Antibody Fv variants against a bacterial PadR family regulator

The binder covers a surface of this PadR family transcriptional regulator where two helices meet neighboring strands and loops. The helices present a largely nonpolar patch with polar edges, while the strands carry several charges. All structures and binding outcomes here are computed, not measured.

Target: MSAYEQMVKGNTPMLILSLLVEKPMHGYAIAKEIGQRTADLLRFREGTLYPTLHEMEQKGWIVGKWESTDGGRERKVYSITPQGLRELQRQQHAWQRFRNAVEAVMQRKSPPSAEGGVELCTT

Starting Fv: VH: QVQLVQSGAEVKKPGASVKVSCKASGYTFTDSLIHWVRQAPGQGLEWMGWIYPGSDITNYTQMFQGRVTMTRDTSISTAYMEVSRLRSDDTAVYYCARLNIRESSSAILKVWGKGTTVTVSS VL: QSALTQPPSASGSPGQSVTISCTGTSSDVGRLDYVSWYQQHPGKAPKLMIYEVSKRPSGVPDRFSGSKSGNTASLTVSGLQAEDEADYYCSSSFNITSLVFGGGTKLTVL

Co-folded model of the target and the binder:
Amino acid sequence: MSAYEQMVKGNTPMLILSLLVEKPMHGYAIAKEIGQRTADLLRFREGTLYPTLHEMEQKGWIVGKWESTDGGRERKVYSITPQGLRELQRQQHAWQRFRNAVEAVMQRKSPPSAEGGVELCTT
Amino acid sequence: QVQLVQSGAEVKKPGASVKVSCKASGYTFTDSLIHWVRQAPGQGLEWMGWIYPGSDITNYTQMFQGRVTMTRDTSISTAYMEVSRLRSDDTAVYYCARLNIRESSSAILKVWGKGTTVTVSS
Amino acid sequence: QSALTQPPSASGSPGQSVTISCTGTSSDVGRLDYVSWYQQHPGKAPKLMIYEVSKRPSGVPDRFSGSKSGNTASLTVSGLQAEDEADYYCSSSFNITSLVFGGGTKLTVL
């Protein structure tokens, strides 16, 4: 497991939810988009991604529906739910606090707060 | 009671920008989406996108990508919608509308502002 | 790319029933399980009349009803009254993150 994969471990749902805010997507498209946006620093395999998607469905954060493609095959298309959108907010806030805390230990001189001169990223 | 109060009418020249405000009251501002919908004179309703004030997440329809910015100020429960590089065909009434994400799993817009007329003319 | 198609106009006499159709043309947007209907009087904001195909918000008279069959949703206005004269829009969404409106139907009460 790469250092980058270890750093993001446990935050895969936040990445998936962030993409599904933009539009419904099937699992292969989700994996591909994460790779593209991270310049392949994060490369999820199907075997890793689908268990996470299943777990997120069970928690009610996403809903999957089978749809036909132009090629006649069916794919499960995932959409974010209202519960998923609330969960994304919680995870983004937690990630921002974690990032700020790590940066403070790495000898940044800024005060450890959301407003202390370090801009919060809220993609 | 739930209300959305919008800023007043605007007259702009082509190439300018306009920023419309939508002040919310009667509910927890961060628990809903604010949708923006416009209507050109004599035309139908056109969905522009939404903002989730709780996390500053936005989603814009493809037609408006790159020209529309939706923001908010949670300290005054106000959402904003800005259109840049205005054209005459941006002349429309711009509505904000609330989606309560705790009450529905679909996009239903129960509460609307009264609309803000934006006129783009040279 | 999908759109919702409505007739541009409909009419009826007081007391009659009128049905307005809304036809989807795409599986992504034409999923009519999430159809809503909005009424708009001139100079006013739209008002939600029907959501999730057939549900009425509190305060909407039961003479407004919704249904669907296949890719077509319908709004039926029974017992037409003069105040029902307005524009009517269907809308559809797959989820809370996307929305499309039909072109609108002008209902005239004769």

Numbering is sequential along each chain. The template is the best design so far, initially the starting Fv.

Variant 1. The prediction for heavy-chain G54→A/light-chain S98→R lists its effect on binding as favorable. Position 54 gives up a backbone hydrogen bond to target Q89, but the arginine reaches target K23, where serine had no steady contact. Its long aliphatic stem may offset the like charges. Both changes enter the template.

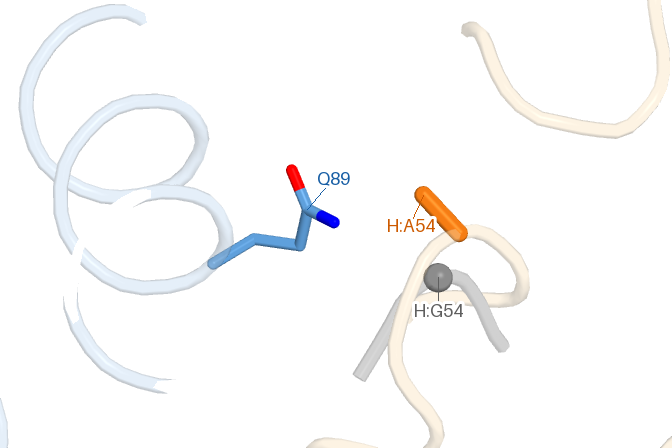
Heavy-chain G54→A beside target Q89, with the old side chain gray, the new one orange and target residues blue. The close-ups each come from a single predicted structure, whose polar contacts are dashed; only those that persist from model to model count as bonds in the text.

Variant 2. For heavy-chain Y52→H/S105→G with light-chain S27→Y, the predicted strength of binding shrinks sharply, and no reliable complex emerges. The tyrosine lay against target L85 and Q89, whereas the serines only grazed the target. A smaller, more polar ring may cover the helix poorly.

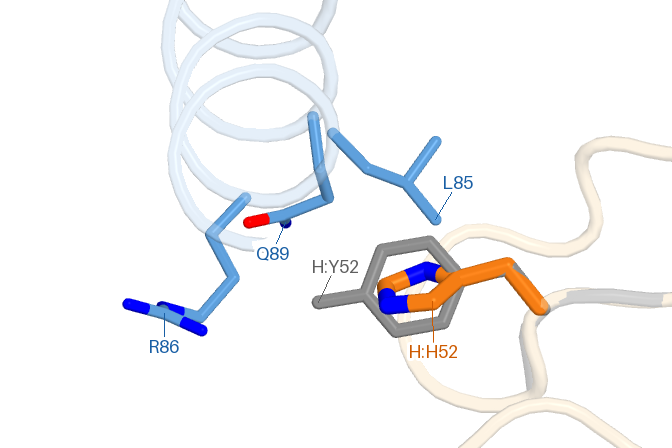
Heavy-chain Y52→H, overlaid on the template pose, near target L85, R86 and Q89.

Variant 3. When light-chain T97→M/R98→E is applied, contact with the target is expected to weaken greatly, leaving the pose uncertain. The threonine fitted against target V21 and I80, and the arginine against K23. Methionine may be too long, and glutamate, although complementary to K23, could be repelled by target E22.

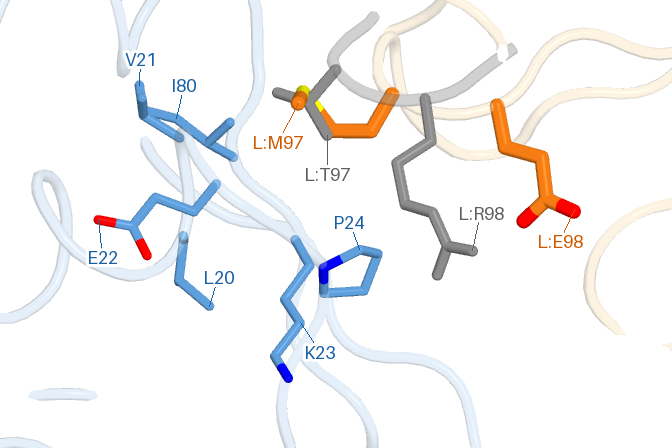
Light-chain T97→M/R98→E near target V21, E22, K23 and I80.

Variant 4. The prediction for heavy-chain L33→A/Y52→D/I57→W with light-chain T97→V lists its effect on binding as strongly unfavorable, without a dependable pose. The original residues together covered target V21, I80, L85, L88, Q89 and Q92. Alanine and aspartate probably remove nonpolar cover from L85, while tryptophan may crowd the helices.

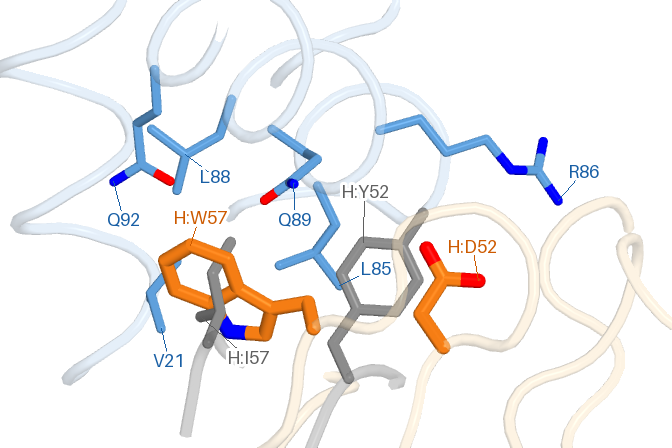
Heavy-chain I57→W/Y52→D near target V21, L85, L88 and Q89.

Variant 5. For heavy-chain S55→H/light-chain D28→H, the modelled strength of binding falls steeply, and the Fv cannot be placed reliably. The serine rested on target Q89, while the aspartate only brushed E67. A ring may not fit beside Q89, though the two changes cannot be separated.

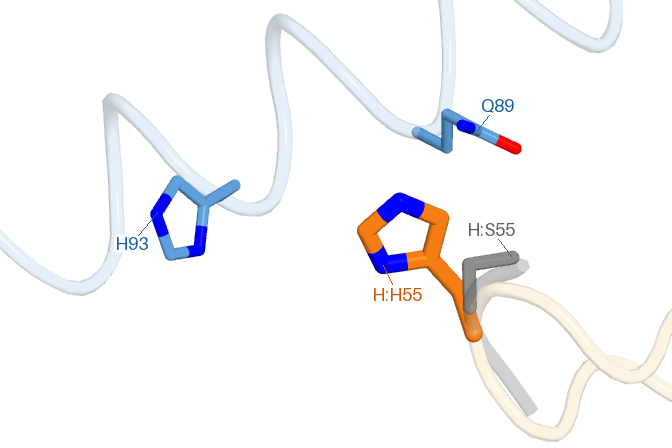
Heavy-chain S55→H beside target Q89 and H93.

Variant 6. When light-chain S27→Y/D28→H/R31→W/T97→F is applied, predicted contact with the target weakens severely, and no convincing pose remains. In the template, the arginine lies along target K65 and hydrogen-bonds to the W66 backbone, and the threonine meets V21 and I80. Four new rings may be too bulky here.

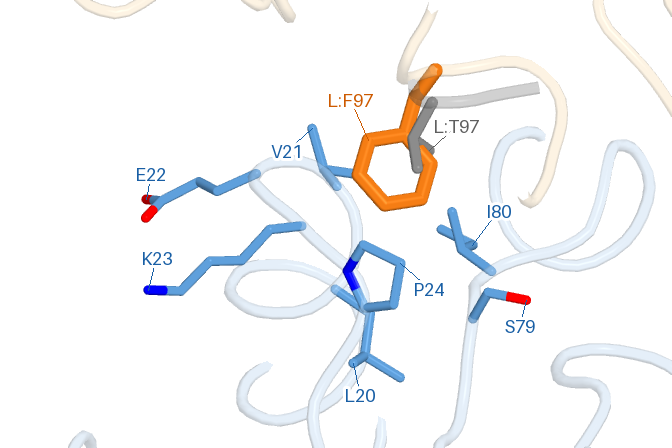
Light-chain T97→F near target V21, P24 and I80.

Variant 7. The prediction for heavy-chain S55→H/S104→L/S105→T with light-chain R31→V lists its effect on binding as very unfavorable, with the complex unresolved. The serines at 104 and 105 had hardly touched target P82. Likelier causes are the histidine, again beside target Q89, and the valine, whose side chain cannot hydrogen-bond to target W66.

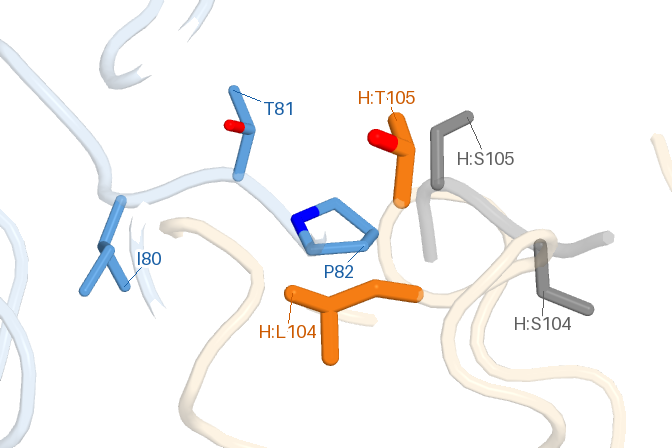
Heavy-chain S104→L/S105→T, overlaid on the template pose, near target I80, T81 and P82.

Variant 8. For heavy-chain Y52→N/S55→D, the computed strength of binding drops markedly, and the pose is undetermined. Both original residues packed against target Q89, and the tyrosine also covered L85. Short polar groups probably cannot replace that ring surface.

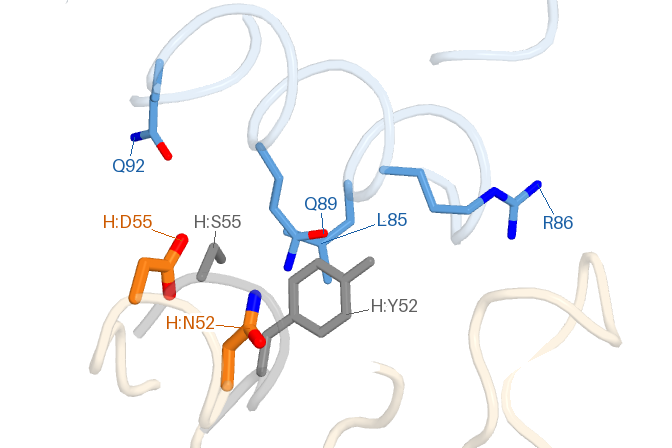
Heavy-chain Y52→N/S55→D near target L85, R86, Q89 and Q92.

Variant 9. When heavy-chain S55→L/I57→L/I101→Q with light-chain R31→Y is applied, contact with the target is predicted to weaken drastically, leaving no trustworthy pose. The changes disturb packing on target Q89, on the V21/L85/L88 patch and on R86, as well as the arginine's bond to W66. Any could be responsible, since even leucine differs from isoleucine in shape.

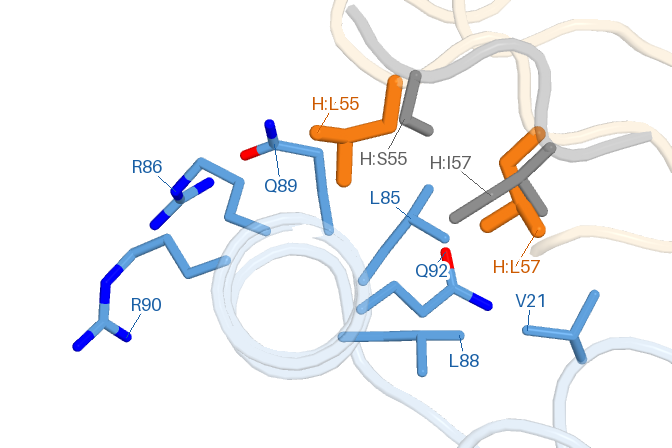
Heavy-chain I57→L/S55→L, overlaid on the template pose, near target V21, L85, L88 and Q89.

Variant 10. The prediction for heavy-chain I101→L/S105→E with light-chain N95→S lists its effect on binding as favorable. Position 101 moves from target R86 to P82 and L85, plausibly better partners for a nonpolar side chain. The glutamate only skims target T81 and P82, and position 95 loses its hydrogen bond to target S79. Light-chain R98 gains one to the target E22 backbone. All three changes are carried forward.

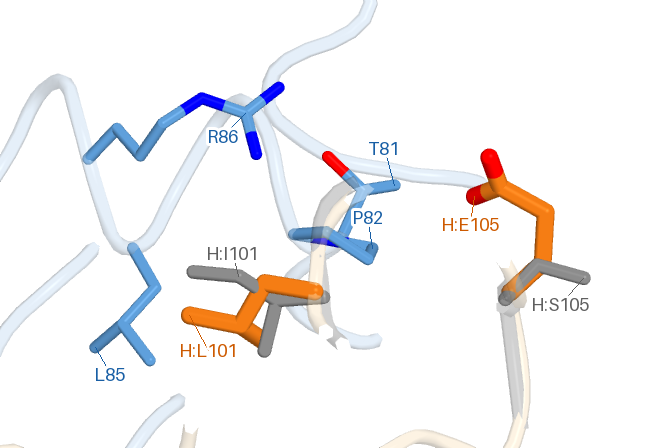
Heavy-chain I101→L/S105→E near target T81, P82, L85 and R86.

Variant 11. For heavy-chain P53→A/N100→D with light-chain L32→H/D33→S, the predicted strength of binding grows. Unlike the leucine, the histidine engages the target, packing on K65 and E67 and hydrogen-bonding to the W66 backbone, roles that suit a polar ring. The other three new residues make no steady contact. Elsewhere, heavy-chain D31 gains a salt bridge to target R86, and heavy-chain I57 and N59 add packing, so the credit may be shared. This variant becomes the template.

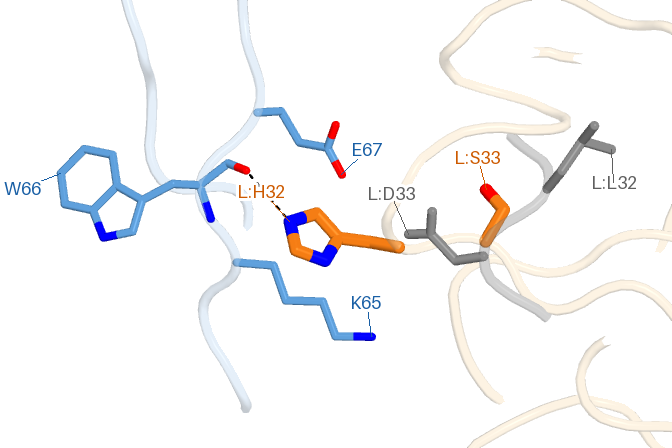
Light-chain L32→H/D33→S beside target K65, W66 and E67, with the old binder overlaid on the new pose.

Variant 12. When heavy-chain E103→L/light-chain V29→I is applied, contact with the target is expected to persist at about the same strength. Neither position steadily touches the target before or after. Light-chain F94 loses packing on target P24, K65 and E67, and the contacts do not explain why this costs so little. The template is retained.

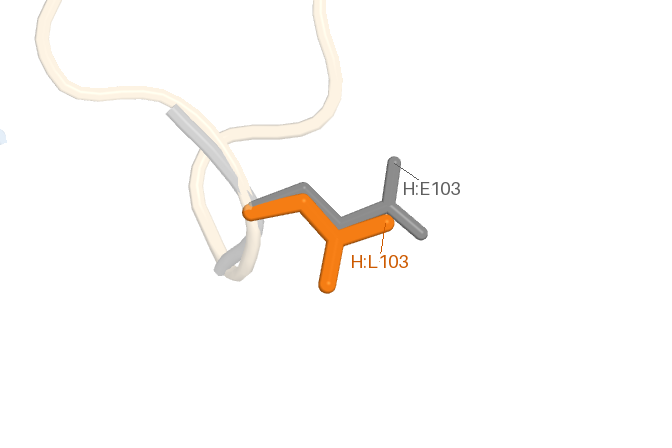
Heavy-chain E103→L, with no target residue close enough to be drawn.

Variant 13. The prediction for heavy-chain D31→N/N59→T/L101→V lists its effect on binding as unfavorable. Neutral asparagine forfeits the salt bridge to target R86. Threonine keeps the hydrogen bond to the target V21 backbone but loses packing on V21 and E22, and the shorter valine scarcely reaches target P82 and L85. These losses apparently outweigh a new backbone hydrogen bond from light-chain F94 to target K65.

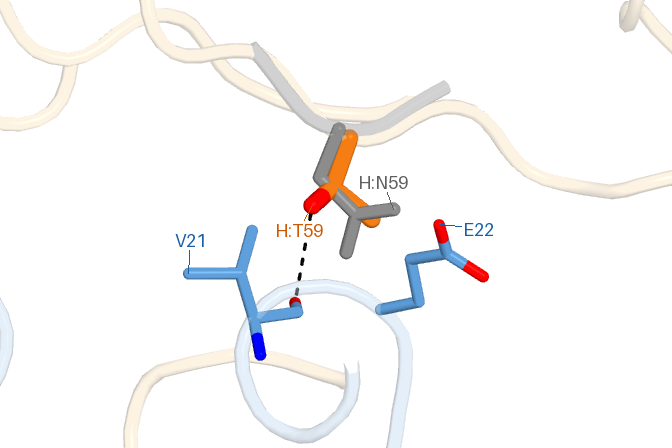
Heavy-chain N59→T beside target V21 and E22.

Variant 14. For heavy-chain D31→Q/L33→H/L101→N with light-chain F94→R, the modelled strength of binding shrinks greatly, and no credible pose is found. The phenylalanine spanned target P24, K65, E67, V77 and S79, a surface that probably suits a flat ring better than a flexible cation. The charge facing target R86 and the leucine on P82 and L85 are also removed.

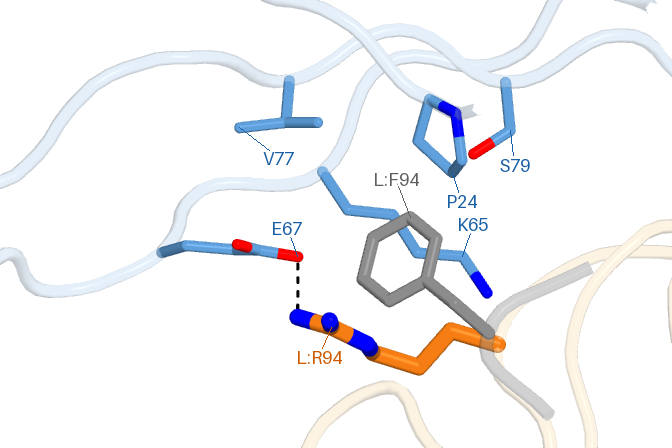
Light-chain F94→R near target P24, K65, E67, V77 and S79.

Variant 15. When heavy-chain D31→N/L33→V/L101→R is applied, predicted contact with the target weakens sharply, and the pose becomes unreliable. The leucine at 33 had only grazed target L85. The likelier problem lies around target R86, which loses its acidic partner while a positive charge replaces the leucine on neighboring P82 and L85.

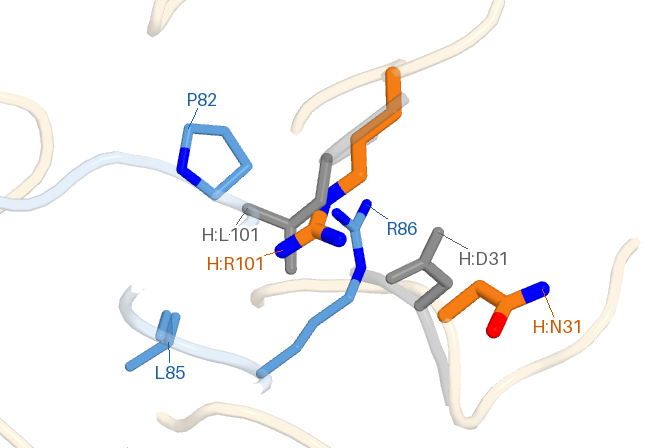
Heavy-chain L101→R/D31→N, overlaid on the template pose, near target P82, L85 and R86.

The best design is variant 11, which includes the changes from variants 1 and 10. It is predicted to bind far better than the starting Fv, with a confidently modelled interface.

Final Fv: VH: QVQLVQSGAEVKKPGASVKVSCKASGYTFTDSLIHWVRQAPGQGLEWMGWIYAASDITNYTQMFQGRVTMTRDTSISTAYMEVSRLRSDDTAVYYCARLDLRESESAILKVWGKGTTVTVSS VL: QSALTQPPSASGSPGQSVTISCTGTSSDVGRHSYVSWYQQHPGKAPKLMIYEVSKRPSGVPDRFSGSKSGNTASLTVSGLQAEDEADYYCSSSFSITRLVFGGGTKLTVL

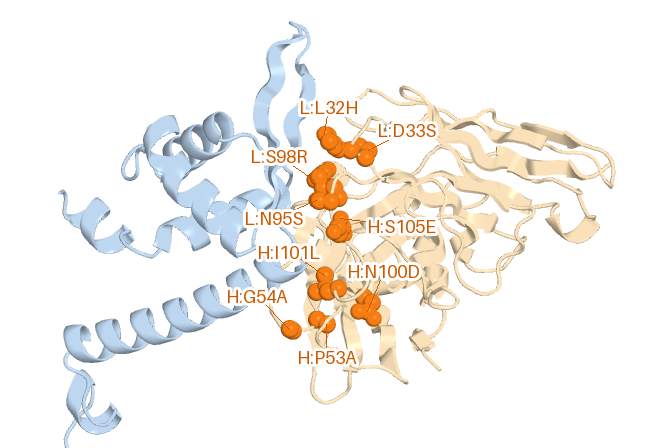
The final complex, with the target pale blue, the binder pale orange and side chains that differ from the start as orange spheres.

The predictions favor nonpolar cover of the target's helical patch around V21, P82 and L85, supplied by aromatic heavy-chain W50 and Y52, aliphatic heavy-chain I57 and L101, and light-chain I96. Compact residues appear to suit heavy-chain 55, beside target Q89, and light-chain 97, against target V21.

Around this core, they favor an acid at heavy-chain D31 for target R86 and a flat ring at light-chain F94 over the strands. Hydrogen-bond donors address the target backbone: heavy-chain N59 at V21, light-chain R98 at E22, and light-chain R31 and H32 at W66. Light-chain R31 also pairs with target E74.

The predictions argue against added bulk at the compact positions, small polar replacements for heavy-chain Y52, polar or shorter side chains at heavy-chain 101, and removal of either light-chain arginine. Because every variant combines changes, these preferences for individual positions remain inferences.